# Binding around a loop phenylalanine of a HicB-like antitoxin

A phenylalanine on a loop of the target sat at the centre of this site, between a cluster of acidic side chains and a hydrophobic patch on neighbouring helices. The target was a bacterial protein containing a HicB-like antitoxin domain, and its partner was a 63-residue helical minibinder. All structures here were modelled, and all effects on binding were predicted from them rather than measured.

Target sequence: MTEGNWTVYVDDNFHYMDEDERYCLGAFDSIDAAVAACRNIVDEFLKDKPAKTADELYDQYTSFGEDPWIKGPFPASDAPPFSAWSYARQRCNELRP

Starting binder: NKAYVKELKARIDEILEKYKESKYAKLISKFLEKVRKRIEKKKTGKEALKILRDAEAKVKKLQ

Backbone model:
């Protein structure tokens, strides 16, 4: 049957709808590994930024960061297991309380 | 065809020089290197110019 490979693709937040800049990060053996890889991409962008507030840091992410997402076999009715922009918002609030 | 790429790359270098003393210089440099490669991929000068204009606006907004 389908051997679930969860593939992570990465879009550029700058000119988000321009798929010419999409790249494949890799395929993962589990959804948890794919989610961890996506979180790492967002976390690597957010560290060492000079932004003073959560809103400022988030604006930098949505302007200059990357949008990892998971393509994989999900039940048709399920929401995606990961949202990079939602995760980034949460992390910005944690990093700049 | 190739002439627009050379001209727009030169404009990128000017933007890099303009913001070299910014506290965001590292972010700007990494971003504009990606923009440089993106411009090389565009099929027309009009598309490439739009990318660069939008990029410059984002960089200016950091200030």
């Amino acid at each position: 049957m389908t051997e679930g490979n969860w593939t992570v693709y990465v879009d550029d937040n700058f000119h988000y709808m321009d798929e010419d800049e999409r790249y494949c990060l890799g395929a993962f053996d589990s959804i948890d590994a794919a989610v961890a890889a996506c979180r790492n991409i967002v976390d690597e962008f957010l560290k060492d930024k000079p932004a003073k507030t959560a809103d400022e840091l988030y604006d930098q992410y949505t302007s200059f960061g990357e949008d990892p997402w998971i393509k994989g076999p999900f039940p048709a009715s399920d929401a995606p297991p990961f949202s990079a922009w939602s995760y980034a918002r949460q992390r910005c609030n944690e990093l700049r309380p | 065809n190739k002439a627009y790429v050379k001209e727009l790359k030169a404009r990128i270098d000017e933007i890099l020089e303009k913001y070299k003393e910014s506290k965001y210089a590292k972010l700007i440099s990494k971003f504009l290197e990606k923009v440089r490669k993106r411009i090389e991929k565009k099929k027309t000068g009009k598309e490439a110019l739009k990318i660069l204009r939008d990029a410059e606006a984002k960089v200016k907004k950091l200030q």

That phenylalanine was the target's F14. The acidic cluster comprised its D12, D18, D20 and E21, and the hydrophobic patch included its F45 and F64. Throughout, edited positions belong to the binder, and the partners they touch belong to the target.

## The two ends of the interface and the helix between

The first variant changed K to I at position 42 and L to V at position 62. K42, in a loop, had formed a salt bridge with D18, while L62, on helix 3, had rested against Q60 and F64. The pair was expected to hurt badly, and no reliable pose emerged. Removing a charge and shortening a hydrophobic side chain may have loosened both ends at once.

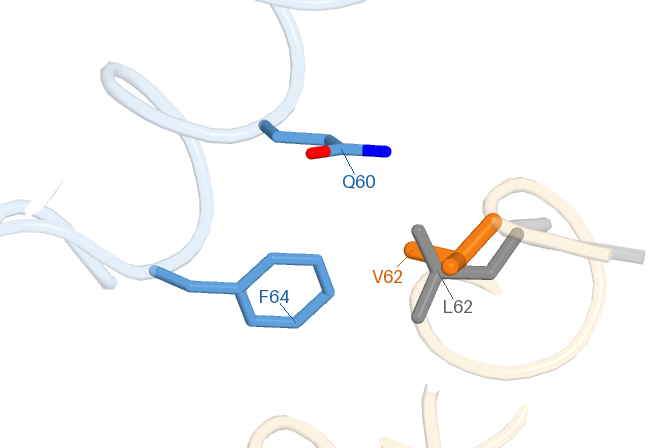
L to V at position 62 beside target Q60 and F64, with the old side chain gray, the new one orange and target residues blue. Dashes in these pictures mark polar contacts in a single prediction; the description keeps to bonds found in a majority of the models.

Next came Y to W at position 4 and L to M at position 27. Y4, on helix 1, had no lasting partner; L27, on helix 2, lay against F45 and F64. Little change was expected, so the starting design stayed. The flexible methionine also reached K49, but the binder's K50 and I51 lost touch with H15, perhaps cancelling any gain.

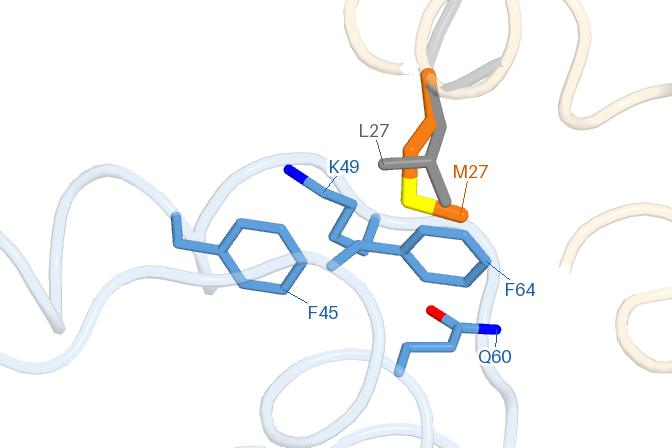
L to M at position 27, with target F45, K49, Q60 and F64.

Another variant combined K to R at position 34, R to Y at position 38 and L to R at position 62. On helix 2, K34 had paired with D12, and R38 with D12 and D18 while hydrogen bonding to the backbone of F14 and H15. L62 had covered F64. These edits were expected to hurt severely. The binder could not be placed with confidence, plausibly because a positive charge had left the acidic cluster while another appeared beside the hydrophobic patch.

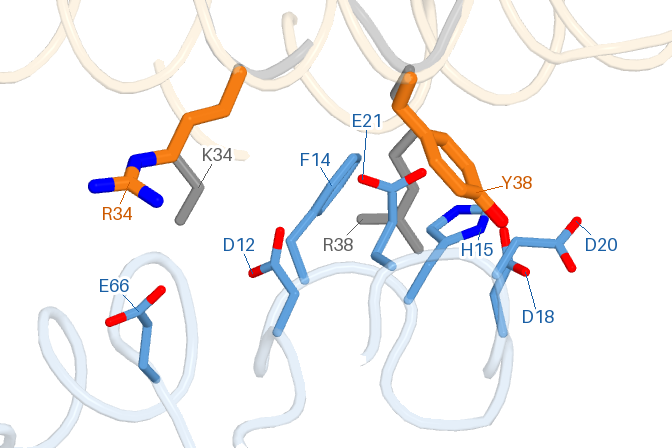
R to Y at position 38 and K to R at position 34, laid onto the earlier pose near target D12, D18 and E21.

Then came L to H at position 27, on the hydrophobic patch, and R to K at position 38, facing D12 and D18. This too was expected to hurt greatly, leaving the pose uncertain. Histidine may have been too polar for the patch, and lysine, though positive, cannot reproduce arginine's spread of hydrogen bonds.

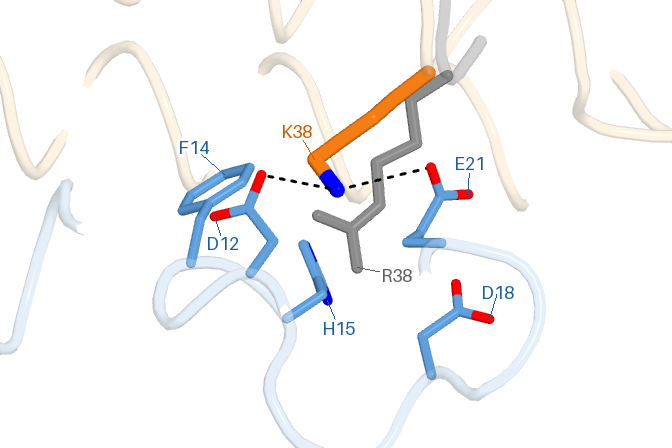
R to K at position 38, with target D12, F14, H15, D18 and E21.

## The binder's first loop and helix 2

The next edits were K to V at position 23, K to R at position 34 and K to R at position 37. K23, in a loop, had sat near the target's similarly charged K52. K34 had paired with D12, and K37, on helix 2, had no steady partner. The combination was expected to help, and it became the best design so far.

V23 now lay against P50. R34 kept the D12 salt bridge and added a hydrogen bond to the backbone of F64, while R37 paired with E21. Relief of charge repulsion and arginine's longer reach could both have contributed.

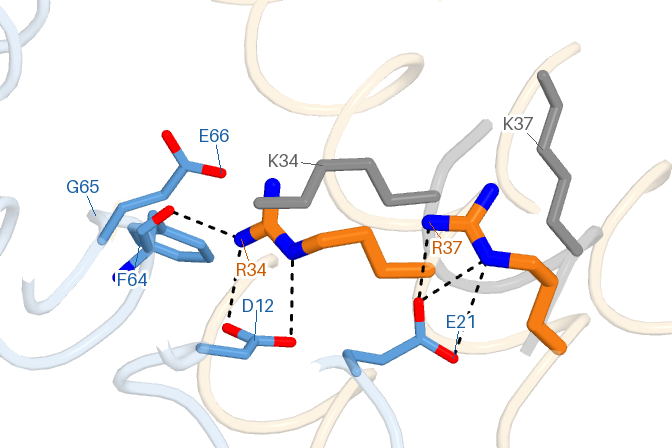
K to R at positions 34 and 37, with target D12, E21 and F64.

On that new background came L to M at position 27 and A to G at position 48. L27 had touched F45, K49 and F64; A48, on helix 3, had no regular partner. The variant was expected to hurt. Methionine kept the same neighbours, so a likely cost was glycine, which tends to destabilize helices.

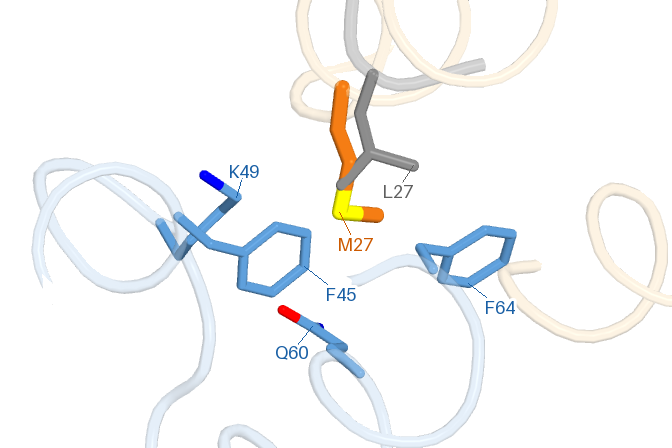
L to M at position 27, among target F45, K49, Q60 and F64.

R to I at position 37 was then paired with V to F at position 59. R37 had bridged to E21, and V59, on helix 3, had only grazed F64. Together they were expected to hurt a great deal. F59 did settle against F64, but I37 held nothing, and the binder's Y24 and L27 lost Q60 and F45 respectively. The bulky ring may have displaced its neighbours.

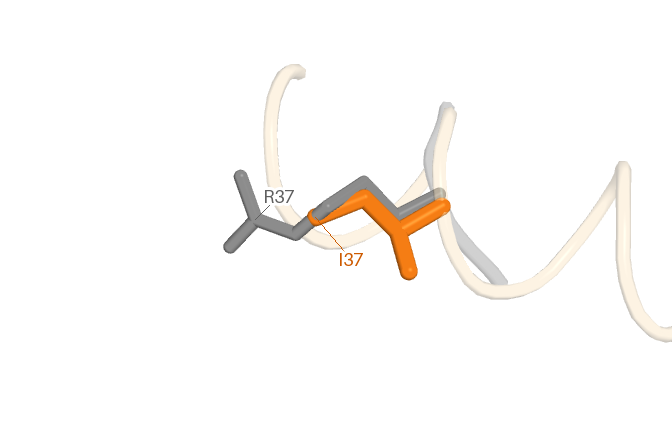
R to I at position 37, with the old binder laid onto the new pose and no target residue near enough to draw.

## Around the target's F14 loop

The following variant changed F to Y at position 31 and K to H at position 41, both on helix 2. F31 had nestled against F14 and F64; K41 had bonded to the backbone of D20 and paired with E21. The edits were expected to hurt sharply, and gave no dependable pose. Burying a hydroxyl among aromatic rings could be costly, as could trading lysine for mostly neutral histidine.

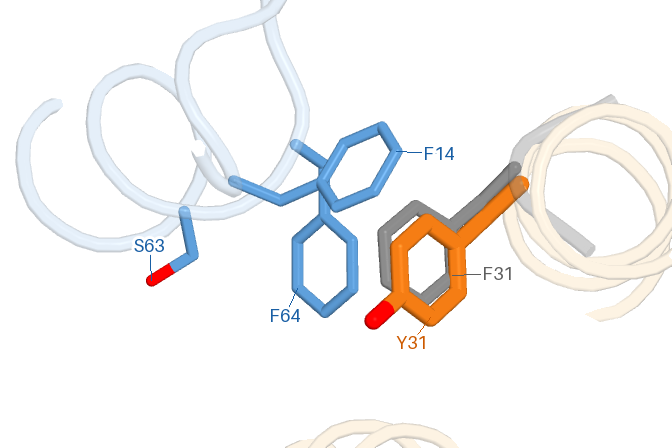
F to Y at position 31, with target F14, S63 and F64.

Next were V to L at position 23, K to R at position 41 and I to H at position 51. V23 had touched P50, K41 had held D20 and E21, and I51, on helix 3, had leaned on H15. This set was expected to hurt heavily. H51 reached both F14 and H15, but L23 merely brushed P50, and R41 hardly met D20. The larger side chains apparently fitted those spots less well.

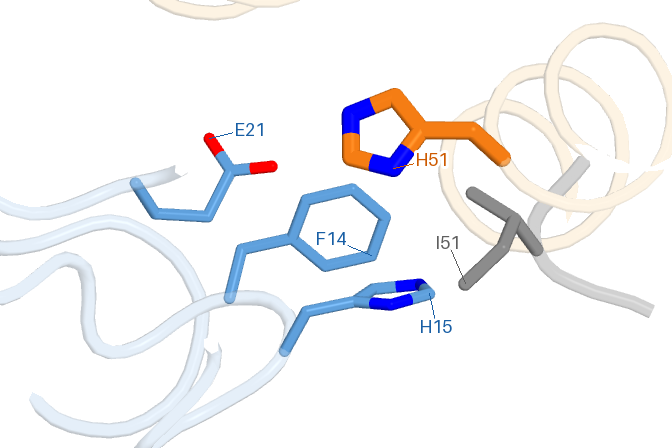
I to H at position 51, with target F14, H15 and E21.

R to L at position 34 came with A to V at position 55. R34 had linked D12 to the F64 backbone, and A55, on helix 3, had sat against F14. The pair was expected to hurt badly, with no convincing placement of the binder. Leucine cannot make those polar bonds, and branched valine may have crowded F14.

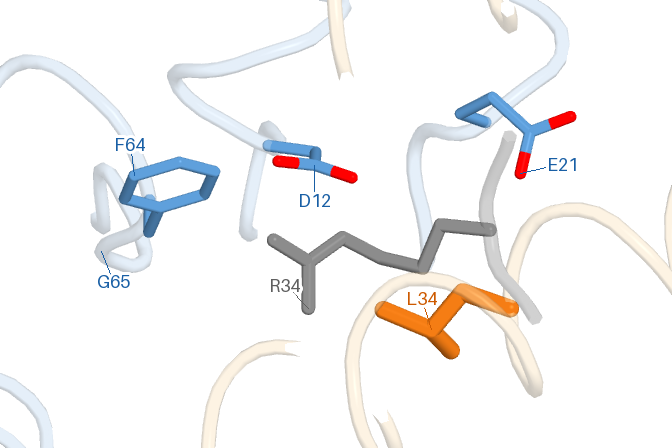
R to L at position 34, with target D12, E21, F64 and G65.

Another variant carried L to M at position 27, R to Y at position 38 and K to Q at position 50. L27 had occupied the hydrophobic patch, R38 had bridged D12 and D18, and K50, on helix 3, no longer had a stable partner. It was expected to hurt. M27 kept the same contacts and Q50 skimmed Y16. Y38 hydrogen bonded to D12, but the salt bridges from positions 37 and 38 vanished, suggesting that a neutral donor served the acidic cluster poorly.

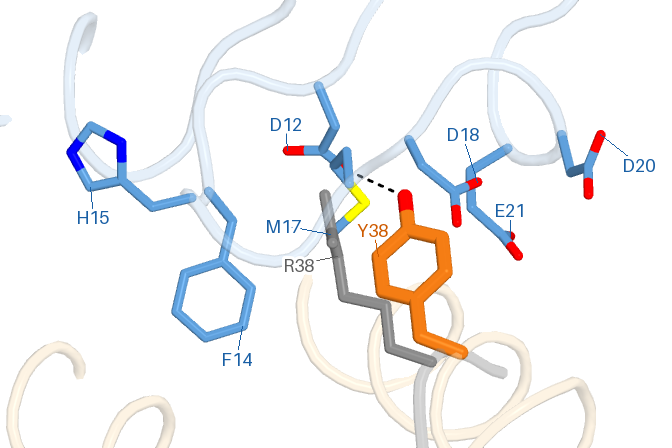
R to Y at position 38, with target D12, F14, D18 and E21.

Then came Y to N at position 24 and D to E at position 54. Y24, in the first loop, had lain against P50 and hydrogen bonded to Q60. D54, on helix 3, had touched F14 and H15, bonding to the latter. These edits were expected to hurt severely. E54 kept that hydrogen bond but packed only against F14, and N24 scarcely reached its partners. Losing the broad tyrosine ring probably contributed.

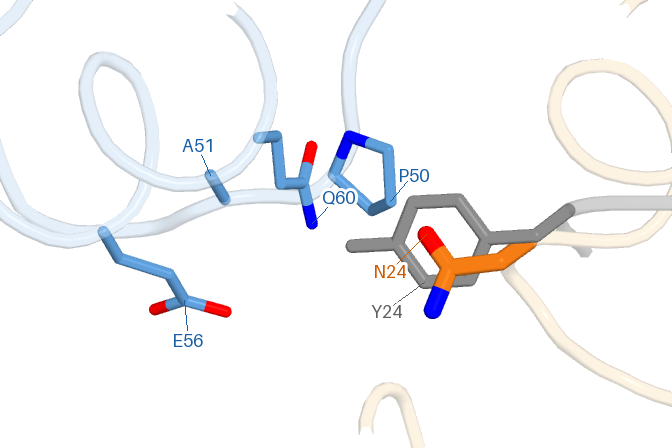
Y to N at position 24, with target P50, A51, E56 and Q60.

## The acidic cluster

R to K at positions 34 and 37 restored the original lysines, alongside V to I at position 59. The arginines had engaged D12, E21 and the F64 backbone, while V59 had grazed F64. The variant was expected to make little difference and was not kept. K34 retained only the D12 bridge, K37 let go of E21, and I59 still only grazed F64. This hinted that V23 had mattered in the earlier gain, although I59 might have masked a loss here.

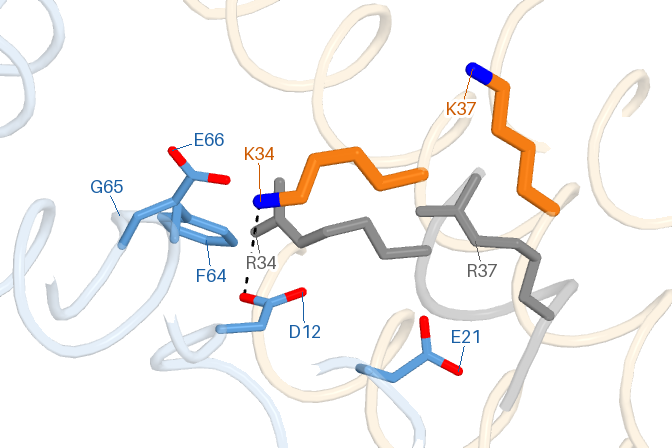
R to K at positions 34 and 37, with target D12, E21 and F64.

The next pair was K to A at position 42 and I to L at position 51. K42 had bridged D18 and D20, and I51 had rested on H15. It was expected to hurt. Leucine preserved the H15 contact whereas alanine had no steady partner, making the missing charge the likelier cause.

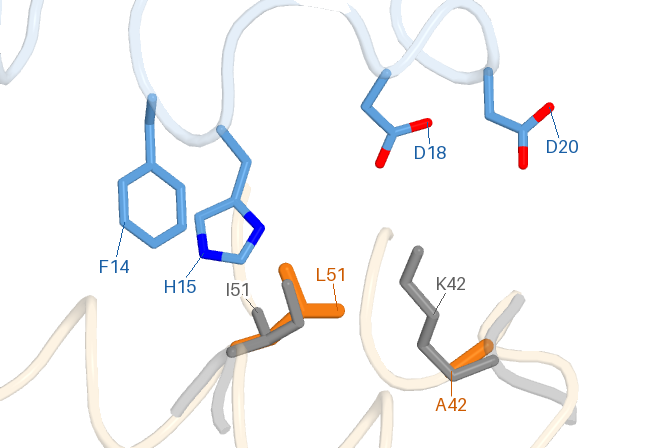
I to L at position 51 and K to A at position 42, with target F14, H15, D18 and D20.

Y to L at position 24 followed, with R to N at position 38. Y24 had held P50 and Q60; R38 had held D12, D18 and the F14 backbone. The combination was expected to hurt greatly, and its pose was unresolved. Short, neutral asparagine presumably could not span the acids, and leucine offered Q60 no hydrogen bond.

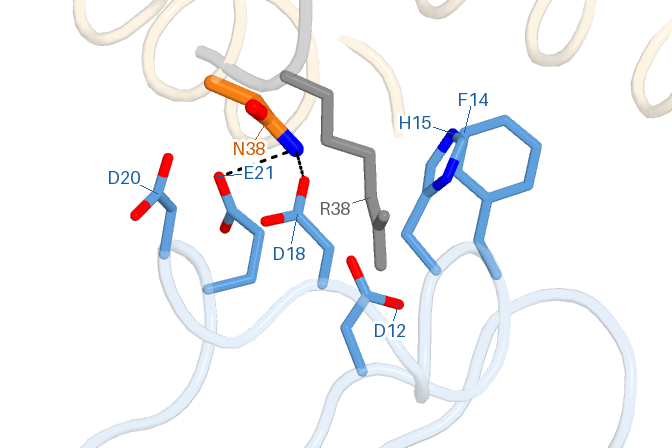
R to N at position 38, with target D12, F14, D18 and D20.

## The aromatic surface of F14 and F64

A further variant changed F to V at position 31 and K to R at position 61. F31 had contacted both F14 and F64, while K61, on helix 3, had only brushed D59. It was expected to hurt badly, again without a trustworthy pose. Valine probably left a gap between the target's rings.

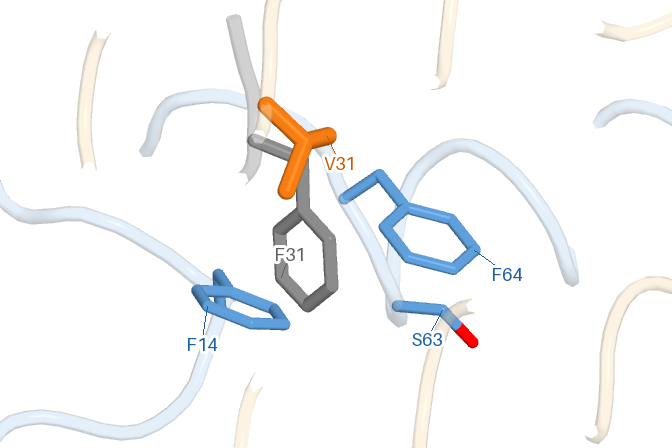
F to V at position 31, with target F14, S63 and F64.

L to M at position 27 was then combined with I to L at position 51. L27 had touched F45, K49 and F64, and I51 had touched H15. The pair was expected to help, and became part of the best design so far. M27 kept the same partners, L51 reached F14 as well as H15, and the binder's R38 gained bonds to D20 and the H15 backbone while ceasing to pack against F14. A closer fit around that loop may explain the gain. Both edits had appeared in discarded variants, where their companions may have hidden a benefit.

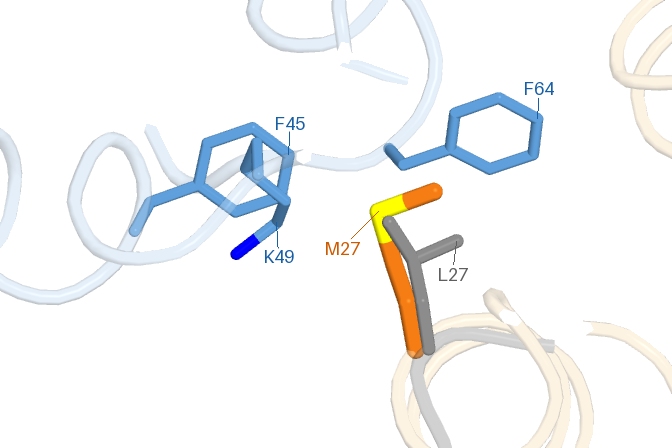
L to M at position 27, with target F45, K49 and F64.

Onto that design went N to S at position 1 and V to I at position 59. N1, at the chain's tip, had no steady partner, and V59 lay at the fringe of F64. These edits were expected to help and were carried forward. The contacts stayed essentially the same and did not explain why.

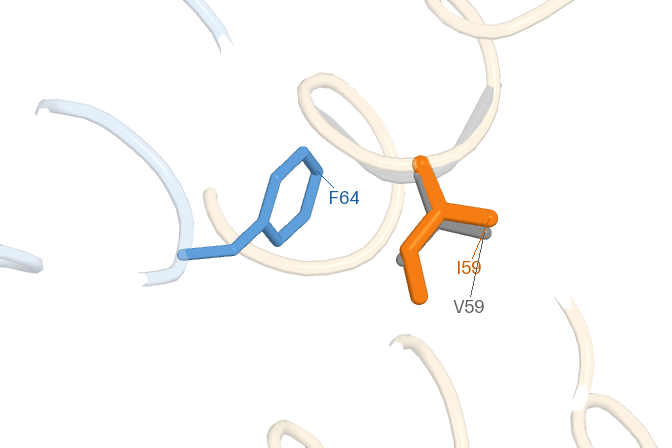
V to I at position 59, beside target F64.

Then came R to K at position 34, R to Y at position 37 and K to H at position 58. R34 had engaged D12, E21 and the F64 backbone, and R37 had paired with E21. K58, on helix 3, had lain across F14 and F64, hydrogen bonding to S63. The variant was expected to hurt severely. K34 lost the backbone bond, Y37 found no partner, and H58 kept its packing without the S63 bond. The binder's Y24 and M27 also lost Q60 and F45, suggesting a wider shift.

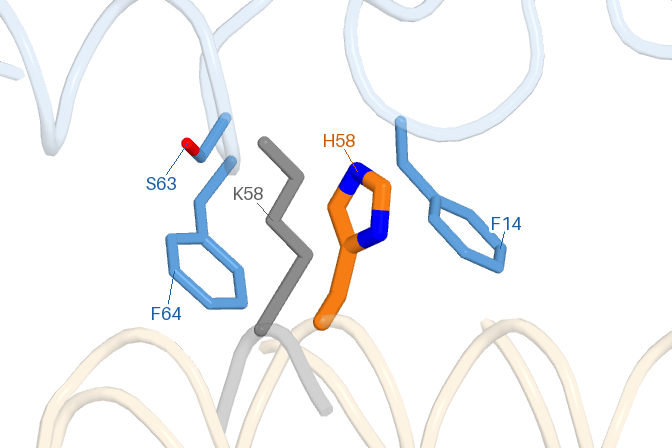
K to H at position 58, with target F14, S63 and F64.

## The whole interface

The best design overall carried S1, V23, M27, R34, R37, L51 and I59. Together these edits were expected to help greatly relative to the start, and the interface was modelled with confidence.

Final binder: SKAYVKELKARIDEILEKYKESVYAKMISKFLERVRRRIEKKKTGKEALKLLRDAEAKIKKLQ

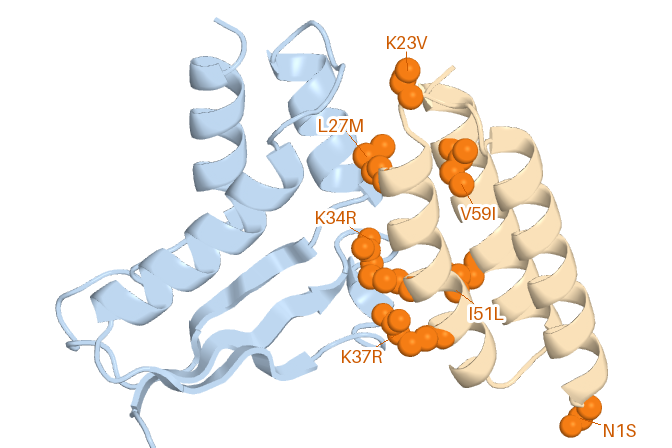
The final complex, with the target pale blue, the binder pale orange and side chains that differ from the start as orange spheres.

Because edits always came in groups, the lessons for single positions remain inferences. Facing the target's D12, D18, D20 and E21, the predictions favored long, positive side chains: arginine at binder position 38, lysines at 41 and 42, and arginines at 34 and 37, where lysines were tolerated in one variant.

Around the target's F14, H15, F45 and F64, they favored a close fit from the binder's aromatic F31, aliphatic M27, L51 and L62, and small A55, with D54 and K58 supplying hydrogen bonds. Near the target's P50 and Q60, they favored a compact, uncharged valine at 23 and tyrosine at 24.

They went against variants that removed charge opposite the acidic cluster, shrank the rings at 24 or 31, brought new polar groups into the hydrophobic patch, put valine at 55 or phenylalanine at 59, or introduced glycine into helix 3.